# Substitutions in a minibinder against carbonic anhydrase

Target, carbonic anhydrase: MKSACLLLLATVLVWSGCTSTRQEYSARPSYITQTHETQSAVTPPQALEMLKQGNERFASGHSLHRNLREQVKRTSAHQYPYAAVVSCIDSRAPAELIFDQGIGDIFNARIAGNIINDDILGSLEYSTKVAGAKLILVVGHTGCGAVGAACDGTKMGHITELLAHIQPAVEAVKTPPGEDRSSKNQSFVDKVAEDNVVVSMETIRSRSSILNDLINRGDVALVGAMYDVKTGRVRFLVSPSAAR

Starting binder: SVEEMEKRLEGMNDEELADAAMMAMKILDDRLIEAEEADDPDEEEIEEIRSQFKQAAKFYYETLEEIAAAQ

Structure prediction before any mutation:
């Protein structure tokens, strides 16, 4: 199998004119726009690795040079994203940029504090059960204003009920006596942000029988992550419930 | 030549092989679109390109799993 695959690759690359040791081909990595075939073939672990590789490209300054107008045209009739990303509205962390993905590659559900409400659940159910995505990634981030506001007990309009989703994480993170638990303590806020990712993953499983079933069958992976706004790097969490 | 390129690929690590596989997929995807949009589409040609694309994609995804396993 591997030898037959290498022969195929060699044949295609030679046919296209990629026969020299020319550095312009090797120095210009490629991408494709997701298709029904690629979405159908990708497994949940493979989807996760694609996001890991994308963040590595982003963080190292080697993002792909995409023809986004071409991707608009290729996705105009259909889309086949392989993942759904829940993330904050924070302007520093748009998923396509930090994971180096193109138009049609991932679903997005952005909400302050990357919390889970009924509409986010419905969006995730659509993304996976209906539209075929293989991975749900919940991405928190350092320096999250919504998490900081939850630590401060902020109450204001509709922000009050949004921040209530973060409160279990605030309460779950333990601190030494006398440690500042307000937004002035960035270390504490970032620990709460990470626990909030875990809370969000637990919420997904407990509040959606559709998503829980897909995850238990292995048809969809559920993974948490933390984006560091200072470095551009994503740390993928090992186990969503083990540390609790 | 094909033989020379095959030997180059045999010497590559998994990250380089994944890049090569993705390049092949892009070439095949571009060929497929051109073939499907031709004035008189050749269905045998189209199906051969789809088959080649599926094989390249399978190799790409398997190589990603090798990269993940090495971490």
């Amino acid at each position: 199998m591997k030898s037959a695959c290498l022969l195929l690759l060699a044949t295609v690359l030679v046919w296209s004119g990629c026969t020299s040791t020319r550095q312009e081909y090797s120095a210009r990595p490629s991408y494709i726009t997701q298709t029904h075939e690629t979405q159908s073939a990708v497994t949940p672990p493979q989807a996760l690795e694609m996001l890991k590789q994308g963040n590595e490209r982003f963080a190292s300054g080697h993002s792909l040079h995409r023809n986004l107008r071409e991707q608009v045209k290729r996705t105009s009739a259909h889309q086949y994203p392989y993942a759904a990303v829940v993330s904050c509205i924070d302007s520093r962390a748009p998923a396509e940029l930090i994971f180096d993905q193109g138009i049609g590659d991932i679903f997005n559900a952005r909400i302050a504090g990357n919390i889970i409400n009924d509409d986010i659940l419905g969006s995730l159910e659509y993304s996976t059960k209906v539209a075929g995505a293989k991975l749900i990634l919940v991405v928190g981030h350092t320096g999250c204003g919504a998490v900081g506001a939850a630590c401060d007990g902020t109450k204001m309009g509709h922000i009050t009920e949004l921040l209530a989703h973060i409160q279990p994480a605030v309460e779950a993170v333990k601190t030494p006596p006398g440690e500042d638990r307000s937004s002035k303590n960035q270390s504490f806020v970032d620990k709460v942000a990470e626990d909030n990712v875990v809370v969000s993953m637990e919420t997904i499983r407990s509040r959606s029988s559709i998503l829980n079933d897909l995850i238990n069958r292995g048809d969809v992976a559920l993974v948490g992550a933390m984006y560091d706004v200072k470095t551009g790097r994503v740390r993928f969490l090992v186990s969503p419930s083990a540390a609790r | 030549s094909v033989e020379e390129m095959e030997k180059r690929l045999e010497g590559m690590n998994d990250e380089e092989l994944a890049d090569a596989a993705m390049m092949a997929m892009k070439i095949l995807d571009d060929r497929l679109i051109e073939a499907e949009e031709a004035d008189d589409p050749d269905e045998e040609e189209i199906e051969e390109i789809r088959s080649q694309f599926k094989q390249a994609a399978k190799f790409y995804y398997e190589t990603l799993e090798e990269i993940a396993a090495a971490q």

Every structure and outcome here reflects a computed view of the interface, not a laboratory measurement.

## Methionine 23 to tyrosine, leucine 28 to phenylalanine, isoleucine 33 to leucine

Under these substitutions in the binder's second helix, predicted affinity moves downward. Tyr23 keeps target Leu13 and adds a hydrogen bond to target Arg28, while Phe28 reaches target Leu8 as well as Val12. Leu33, however, only grazes target Arg74, and binder Ala21, Ala24 and Ile27 lose contacts with target Leu9, Val12 and Ser16, respectively. The larger rings may disturb close packing, though no substitution can be blamed individually.

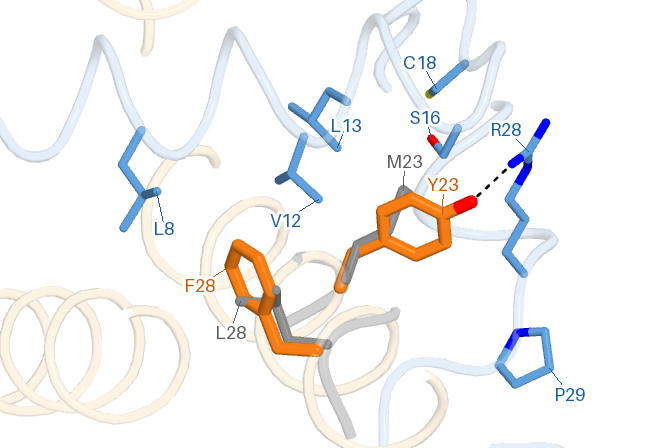
Methionine 23 to tyrosine and leucine 28 to phenylalanine near target Leu8, Val12, Leu13 and Arg28, with old side chains gray, new ones orange and target residues blue. Here and below, any dashes link polar atoms that lie close in one sampled model; the text goes by what most predictions agree on, which may be fewer bonds.

## Glutamate 6 to arginine

When arginine replaces glutamate 6 in the parent, still the starting binder, predicted binding holds steady. Both side chains lie against target Leu6 and Leu7 from the first helix. These leucines offer no charged partner, which may explain why reversing the charge matters so little.

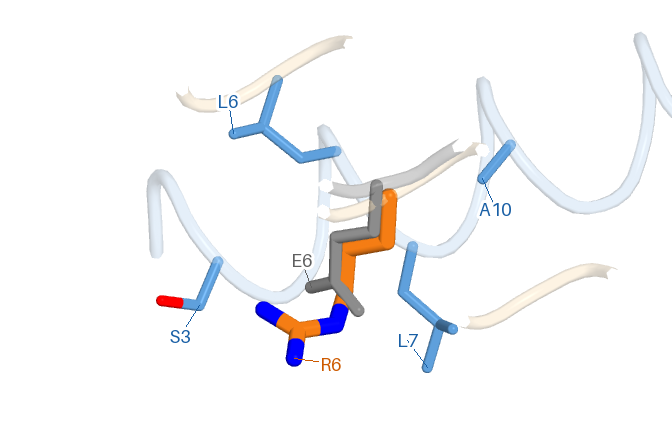
Glutamate 6 to arginine beside target Leu6 and Leu7.

## Alanine 56 to tryptophan

On this prediction, alanine 56 to tryptophan would make binding much weaker. In the parent, this third-helix alanine sits just within reach of target Leu8 and Leu9. The candidate yields no reliable bound arrangement, so its contacts cannot be read. The likely explanation is that there is too little room for an indole ring.

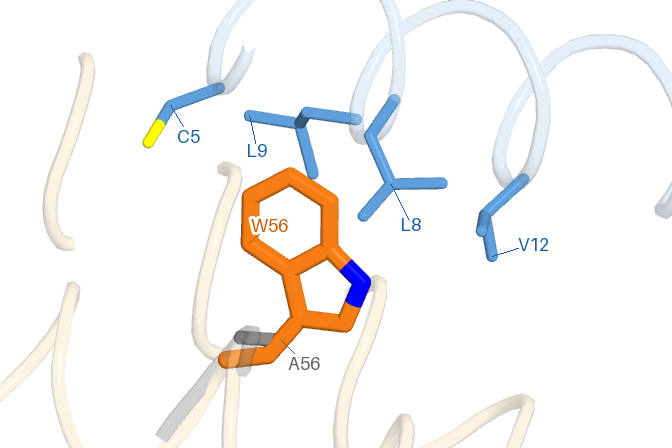
Alanine 56 to tryptophan near target Leu8 and Leu9.

## Glutamate 6 to leucine, isoleucine 33 to arginine, alanine 68 to glycine

The predicted binding outlook for this candidate is positive, and it becomes the parent. Binder Leu6 gives target Leu6 a nonpolar partner, though contact with target Leu7 drops out here. Arg33 retains isoleucine's packing against target Arg74 and adds a salt bridge to target Glu70, at the price of bringing two positive charges together. Gly68, in the third helix, largely gives up target Glu49. Either the hydrophobic match or the salt bridge could help, but their effects are not separated.

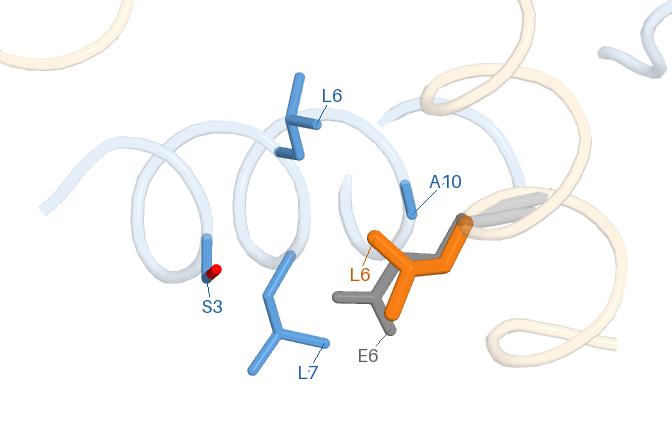
Glutamate 6 to leucine beside target Leu6 and Leu7.

## Lysine 26 to alanine, arginine 31 to histidine, phenylalanine 59 to leucine

This set of substitutions hurts predicted binding and is dropped. In the second helix, Ala26 loses lysine's salt bridge to target Glu70 and rests against target Pro29 and Tyr31, while His31 meets target Trp15 more fully than arginine does. In the third, Leu59 keeps target Cys5 and Leu9 but loses Leu6. Binder Tyr61 also loses its hydrogen bond to the backbone of target Thr38. Reduced hydrophobic coverage and the missing polar links are both plausible causes.

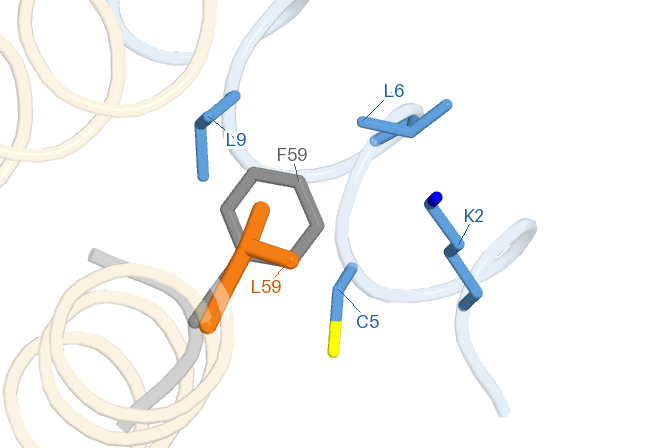
Phenylalanine 59 to leucine among target Cys5, Leu6 and Leu9.

## Phenylalanine 53 to leucine

The computed verdict on phenylalanine 53 to leucine is beneficial, making this candidate the parent. This third-helix position trades packing against target Thr38 for packing against Glu37. Elsewhere, binder Glu16 gains a salt bridge to target Arg22, Asp19 meets target Tyr25, and Asp29 meets target Ile32. Some contacts go, including the bridge from binder Arg33 to target Glu70. The gain belongs to this one substitution, perhaps because the smaller side chain lets the helices settle more comfortably.

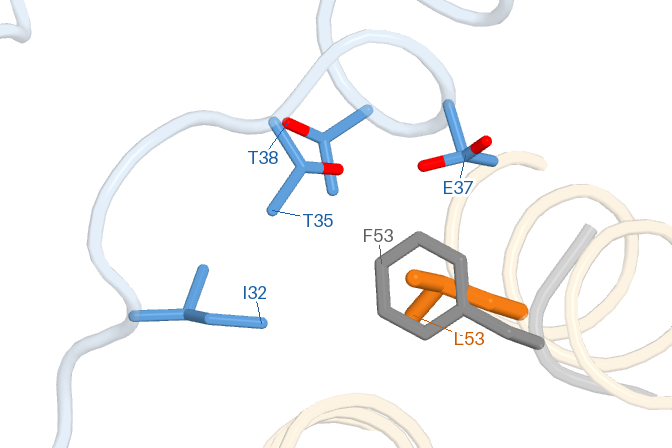
Phenylalanine 53 to leucine near target Glu37 and Thr38.

## Glutamine 55 to glutamate, lysine 58 to glutamate, glutamate 65 to glutamine

Under these third-helix substitutions, modelled affinity barely moves, and the parent stays. Each position keeps its target partner: Glu55 lies against Leu8, Glu58 against Ala41, and Gln65 still donates or accepts a hydrogen bond with Gln46. None of those partners is charged, which probably accounts for the tolerance.

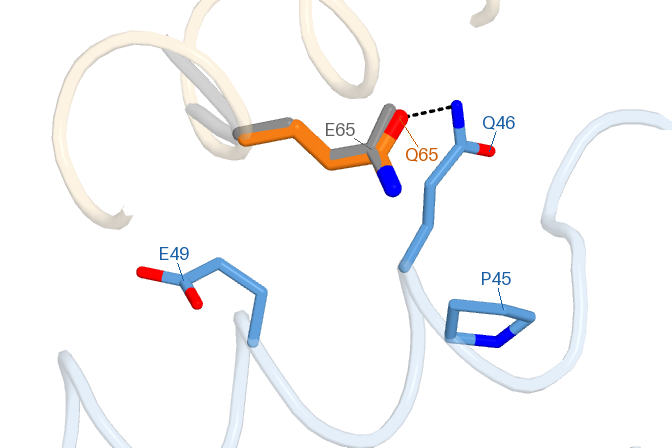
Glutamate 65 to glutamine beside target Gln46.

## Glutamate 62 to serine

With glutamate 62 to serine introduced into the parent, predicted binding is essentially unchanged. Both side chains merely brush target Gln46 from the third helix, so shortening this one appears to cost little. Binder Asp19 and Met23 lose contact with target Tyr25 without evident penalty, and the substitution is not kept.

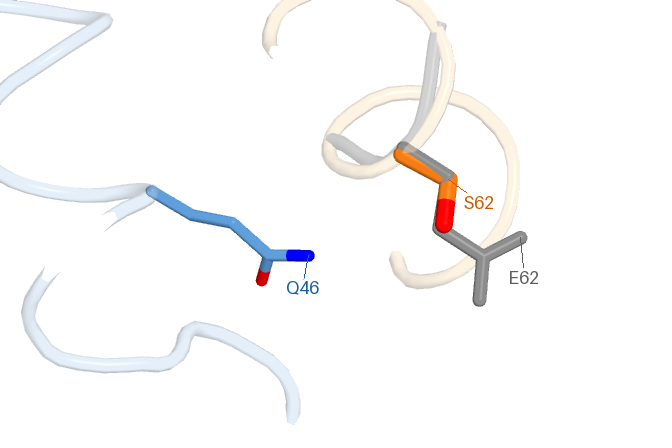
Glutamate 62 to serine near target Gln46.

## Arginine 8 to methionine, aspartate 19 to lysine, arginine 33 to aspartate

By prediction, these substitutions would make binding no different, so the parent stands. First-helix Met8 exchanges a hydrogen bond to the backbone of target Thr19 for packing against target Thr21, Arg22 and Tyr25. Lys19 shifts from target Tyr25 to Ser26. Asp33 removes the like-charge pairing with target Arg74 but hardly reaches it and forms no salt bridge. Gains and losses may cancel.

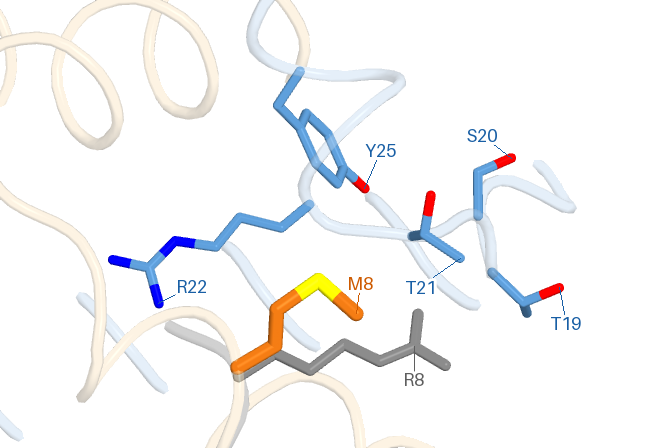
Arginine 8 to methionine near target Thr19, Thr21, Arg22 and Tyr25.

## Aspartate 19 to leucine, alanine 20 to leucine, leucine 53 to lysine

The predicted outlook here is strongly negative, and the candidate is discarded. In the second helix, Leu19 keeps target Tyr25 and adds Arg28, while Leu20 presses against target Leu13, which alanine only skims. Lys53 forms a salt bridge with target Glu37 and a hydrogen bond with target Thr35. Binder Asp29 loses target Ile32, but the contacts do not explain so large a decline. Crowding at position 20 or the cost of partly burying a lysine might contribute.

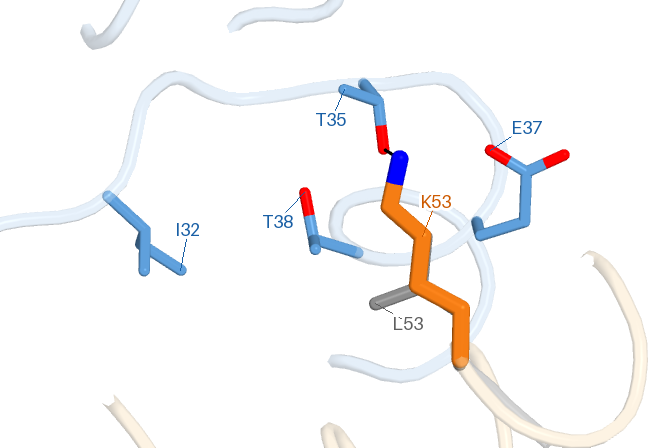
Leucine 53 to lysine near target Thr35 and Glu37.

## Methionine 12 to lysine, leucine 53 to phenylalanine, tyrosine 61 to serine

This combination severely hurts predicted binding and is not retained. No trustworthy complex emerges, so only the parent's contacts offer clues. Binder Met12, in a loop, lies against target Thr21, and Leu53 against target Glu37. Third-helix Tyr61 makes a hydrogen bond to the backbone of target Thr38 and packs against Thr38, Ala41, Val42, Gln46 and Met50. Serine cannot span that surface, making it a leading suspect, but the candidate also reverses the favorable substitution at 53 and adds a charge at 12.

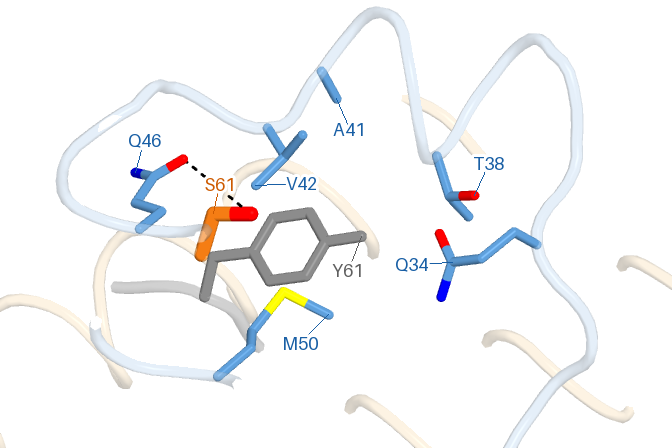
Tyrosine 61 to serine among target Thr38, Ala41, Val42, Gln46 and Met50.

## Glutamate 65 to glutamine

Taken alone, glutamate 65 to glutamine is computed to be inconsequential, leaving the parent in place. The amide preserves both the packing and the hydrogen bond with target Gln46, so a charge seems unnecessary. The salt bridge from binder Glu16 to target Arg22 disappears, suggesting that it too is dispensable.

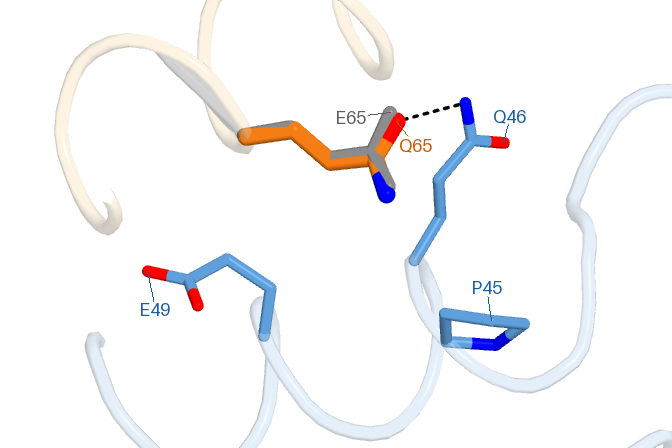
Glutamate 65 to glutamine beside target Pro45, Gln46 and Glu49.

## Glutamate 44 to alanine

Under glutamate 44 to alanine, expected affinity stays level, and the parent is retained. Neither side chain makes a lasting target contact at this third-helix position, consistent with its lying outside the interface.

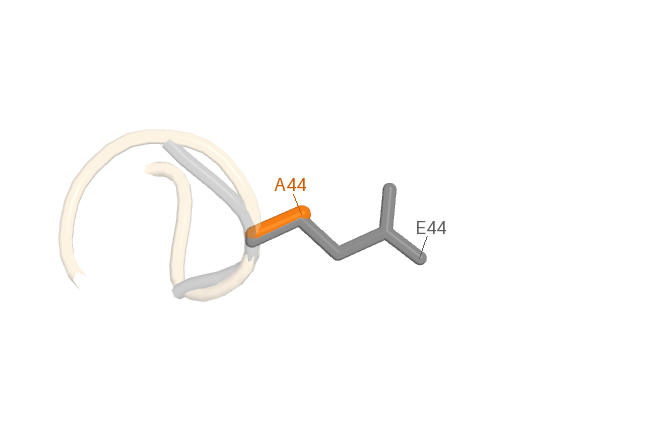
Glutamate 44 to alanine, with no target residue near enough to draw.

## Glutamate 16 to glutamine, aspartate 19 to tryptophan, leucine 64 to methionine

When these substitutions enter the parent, predicted binding holds about steady, and none is kept. Second-helix Gln16 gives up the salt bridge to target Arg22. Trp19 covers target Glu24 and Tyr25 and forms a hydrogen bond to the backbone of target Arg28, but binder Met23 loses target Leu13 and Tyr25, possibly offsetting that gain. Third-helix Met64 matches leucine's packing against target Met50 and its backbone hydrogen bond to target Gln53.

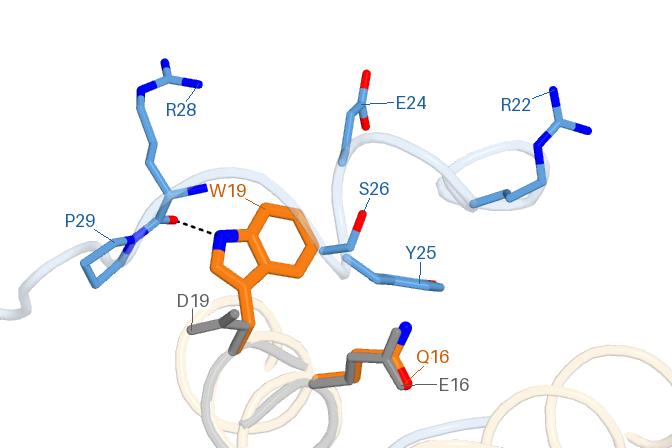
Aspartate 19 to tryptophan and glutamate 16 to glutamine near target Arg22, Glu24, Tyr25 and Arg28.

## Glutamate 10 to arginine, lysine 26 to arginine, arginine 33 to tyrosine

On this prediction, the candidate would bind much like the parent, which stays. First-helix Arg10 is as marginal to target Leu6 as glutamate is. Arg26 reaches target Pro29, replacing lysine's faint contacts with target Tyr31, Ile32 and Glu70. Tyr33 keeps the packing against target Arg74 without a like charge. The lack of gain suggests that this repulsion costs little.

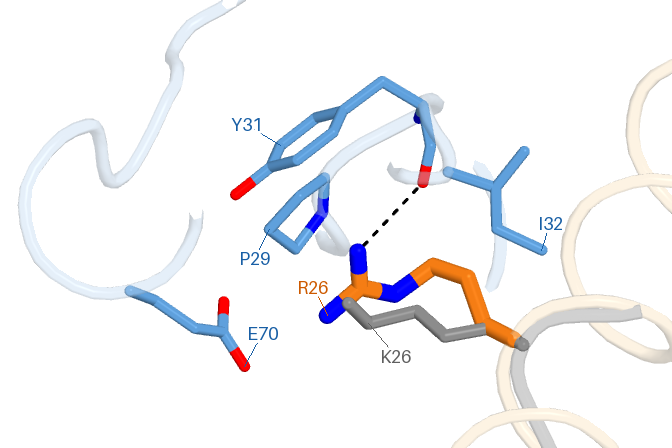
Lysine 26 to arginine near target Pro29, Tyr31, Ile32 and Glu70.

## The final design and what the target favors

The best design carries glutamate 6 to leucine, isoleucine 33 to arginine, phenylalanine 53 to leucine and alanine 68 to glycine. It is predicted to bind far better than the starting binder, with a confidently modelled interface.

Final binder: SVEEMLKRLEGMNDEELADAAMMAMKILDDRLREAEEADDPDEEEIEEIRSQLKQAAKFYYETLEEIGAAQ

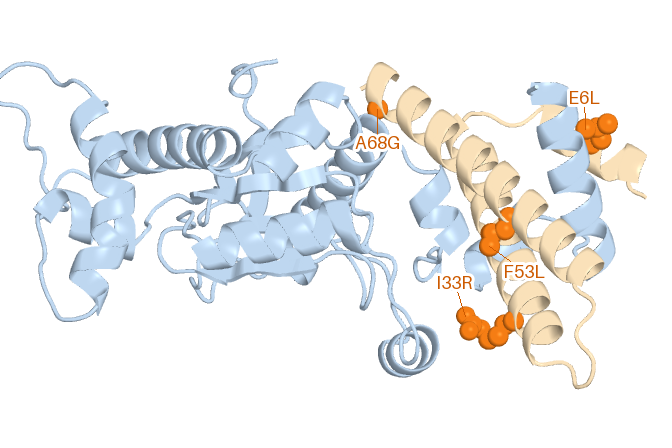
The whole final complex, with the target pale blue, the binder pale orange and side chains that differ from the start as orange spheres.

The predictions favor close, largely nonpolar packing around the target helix from Cys5 to Trp15. Binder Met5, Leu6, Leu9, Met23, Ile27, Leu28 and Phe59 supply it, alongside small alanines at 21, 24 and 56. On the target surface from Glu37 to Met50, they favor leucine over phenylalanine at binder position 53, the only gain traced to a single substitution. They also support keeping Tyr61 for its broad ring and backbone hydrogen bond, though the evidence for Tyr61 and Phe59 comes from combined substitutions.

Binder Asp29 and Asp30 suit target Arg74 with salt bridges, but neither is substituted in any candidate. Position 65 accepts either an acid or an amide opposite target Gln46, and positions 19, 33, 44 and 62 appear permissive.

The predictions argue most directly against a bulky ring at 56. They also caution against shrinking 59 or 61, enlarging 20, 23 or 28, and placing lysine at 53, each of which appears in a poorer combination. Extra hydrogen bonds and salt bridges do not reliably improve predicted binding, and preserving the snug fit appears to matter more.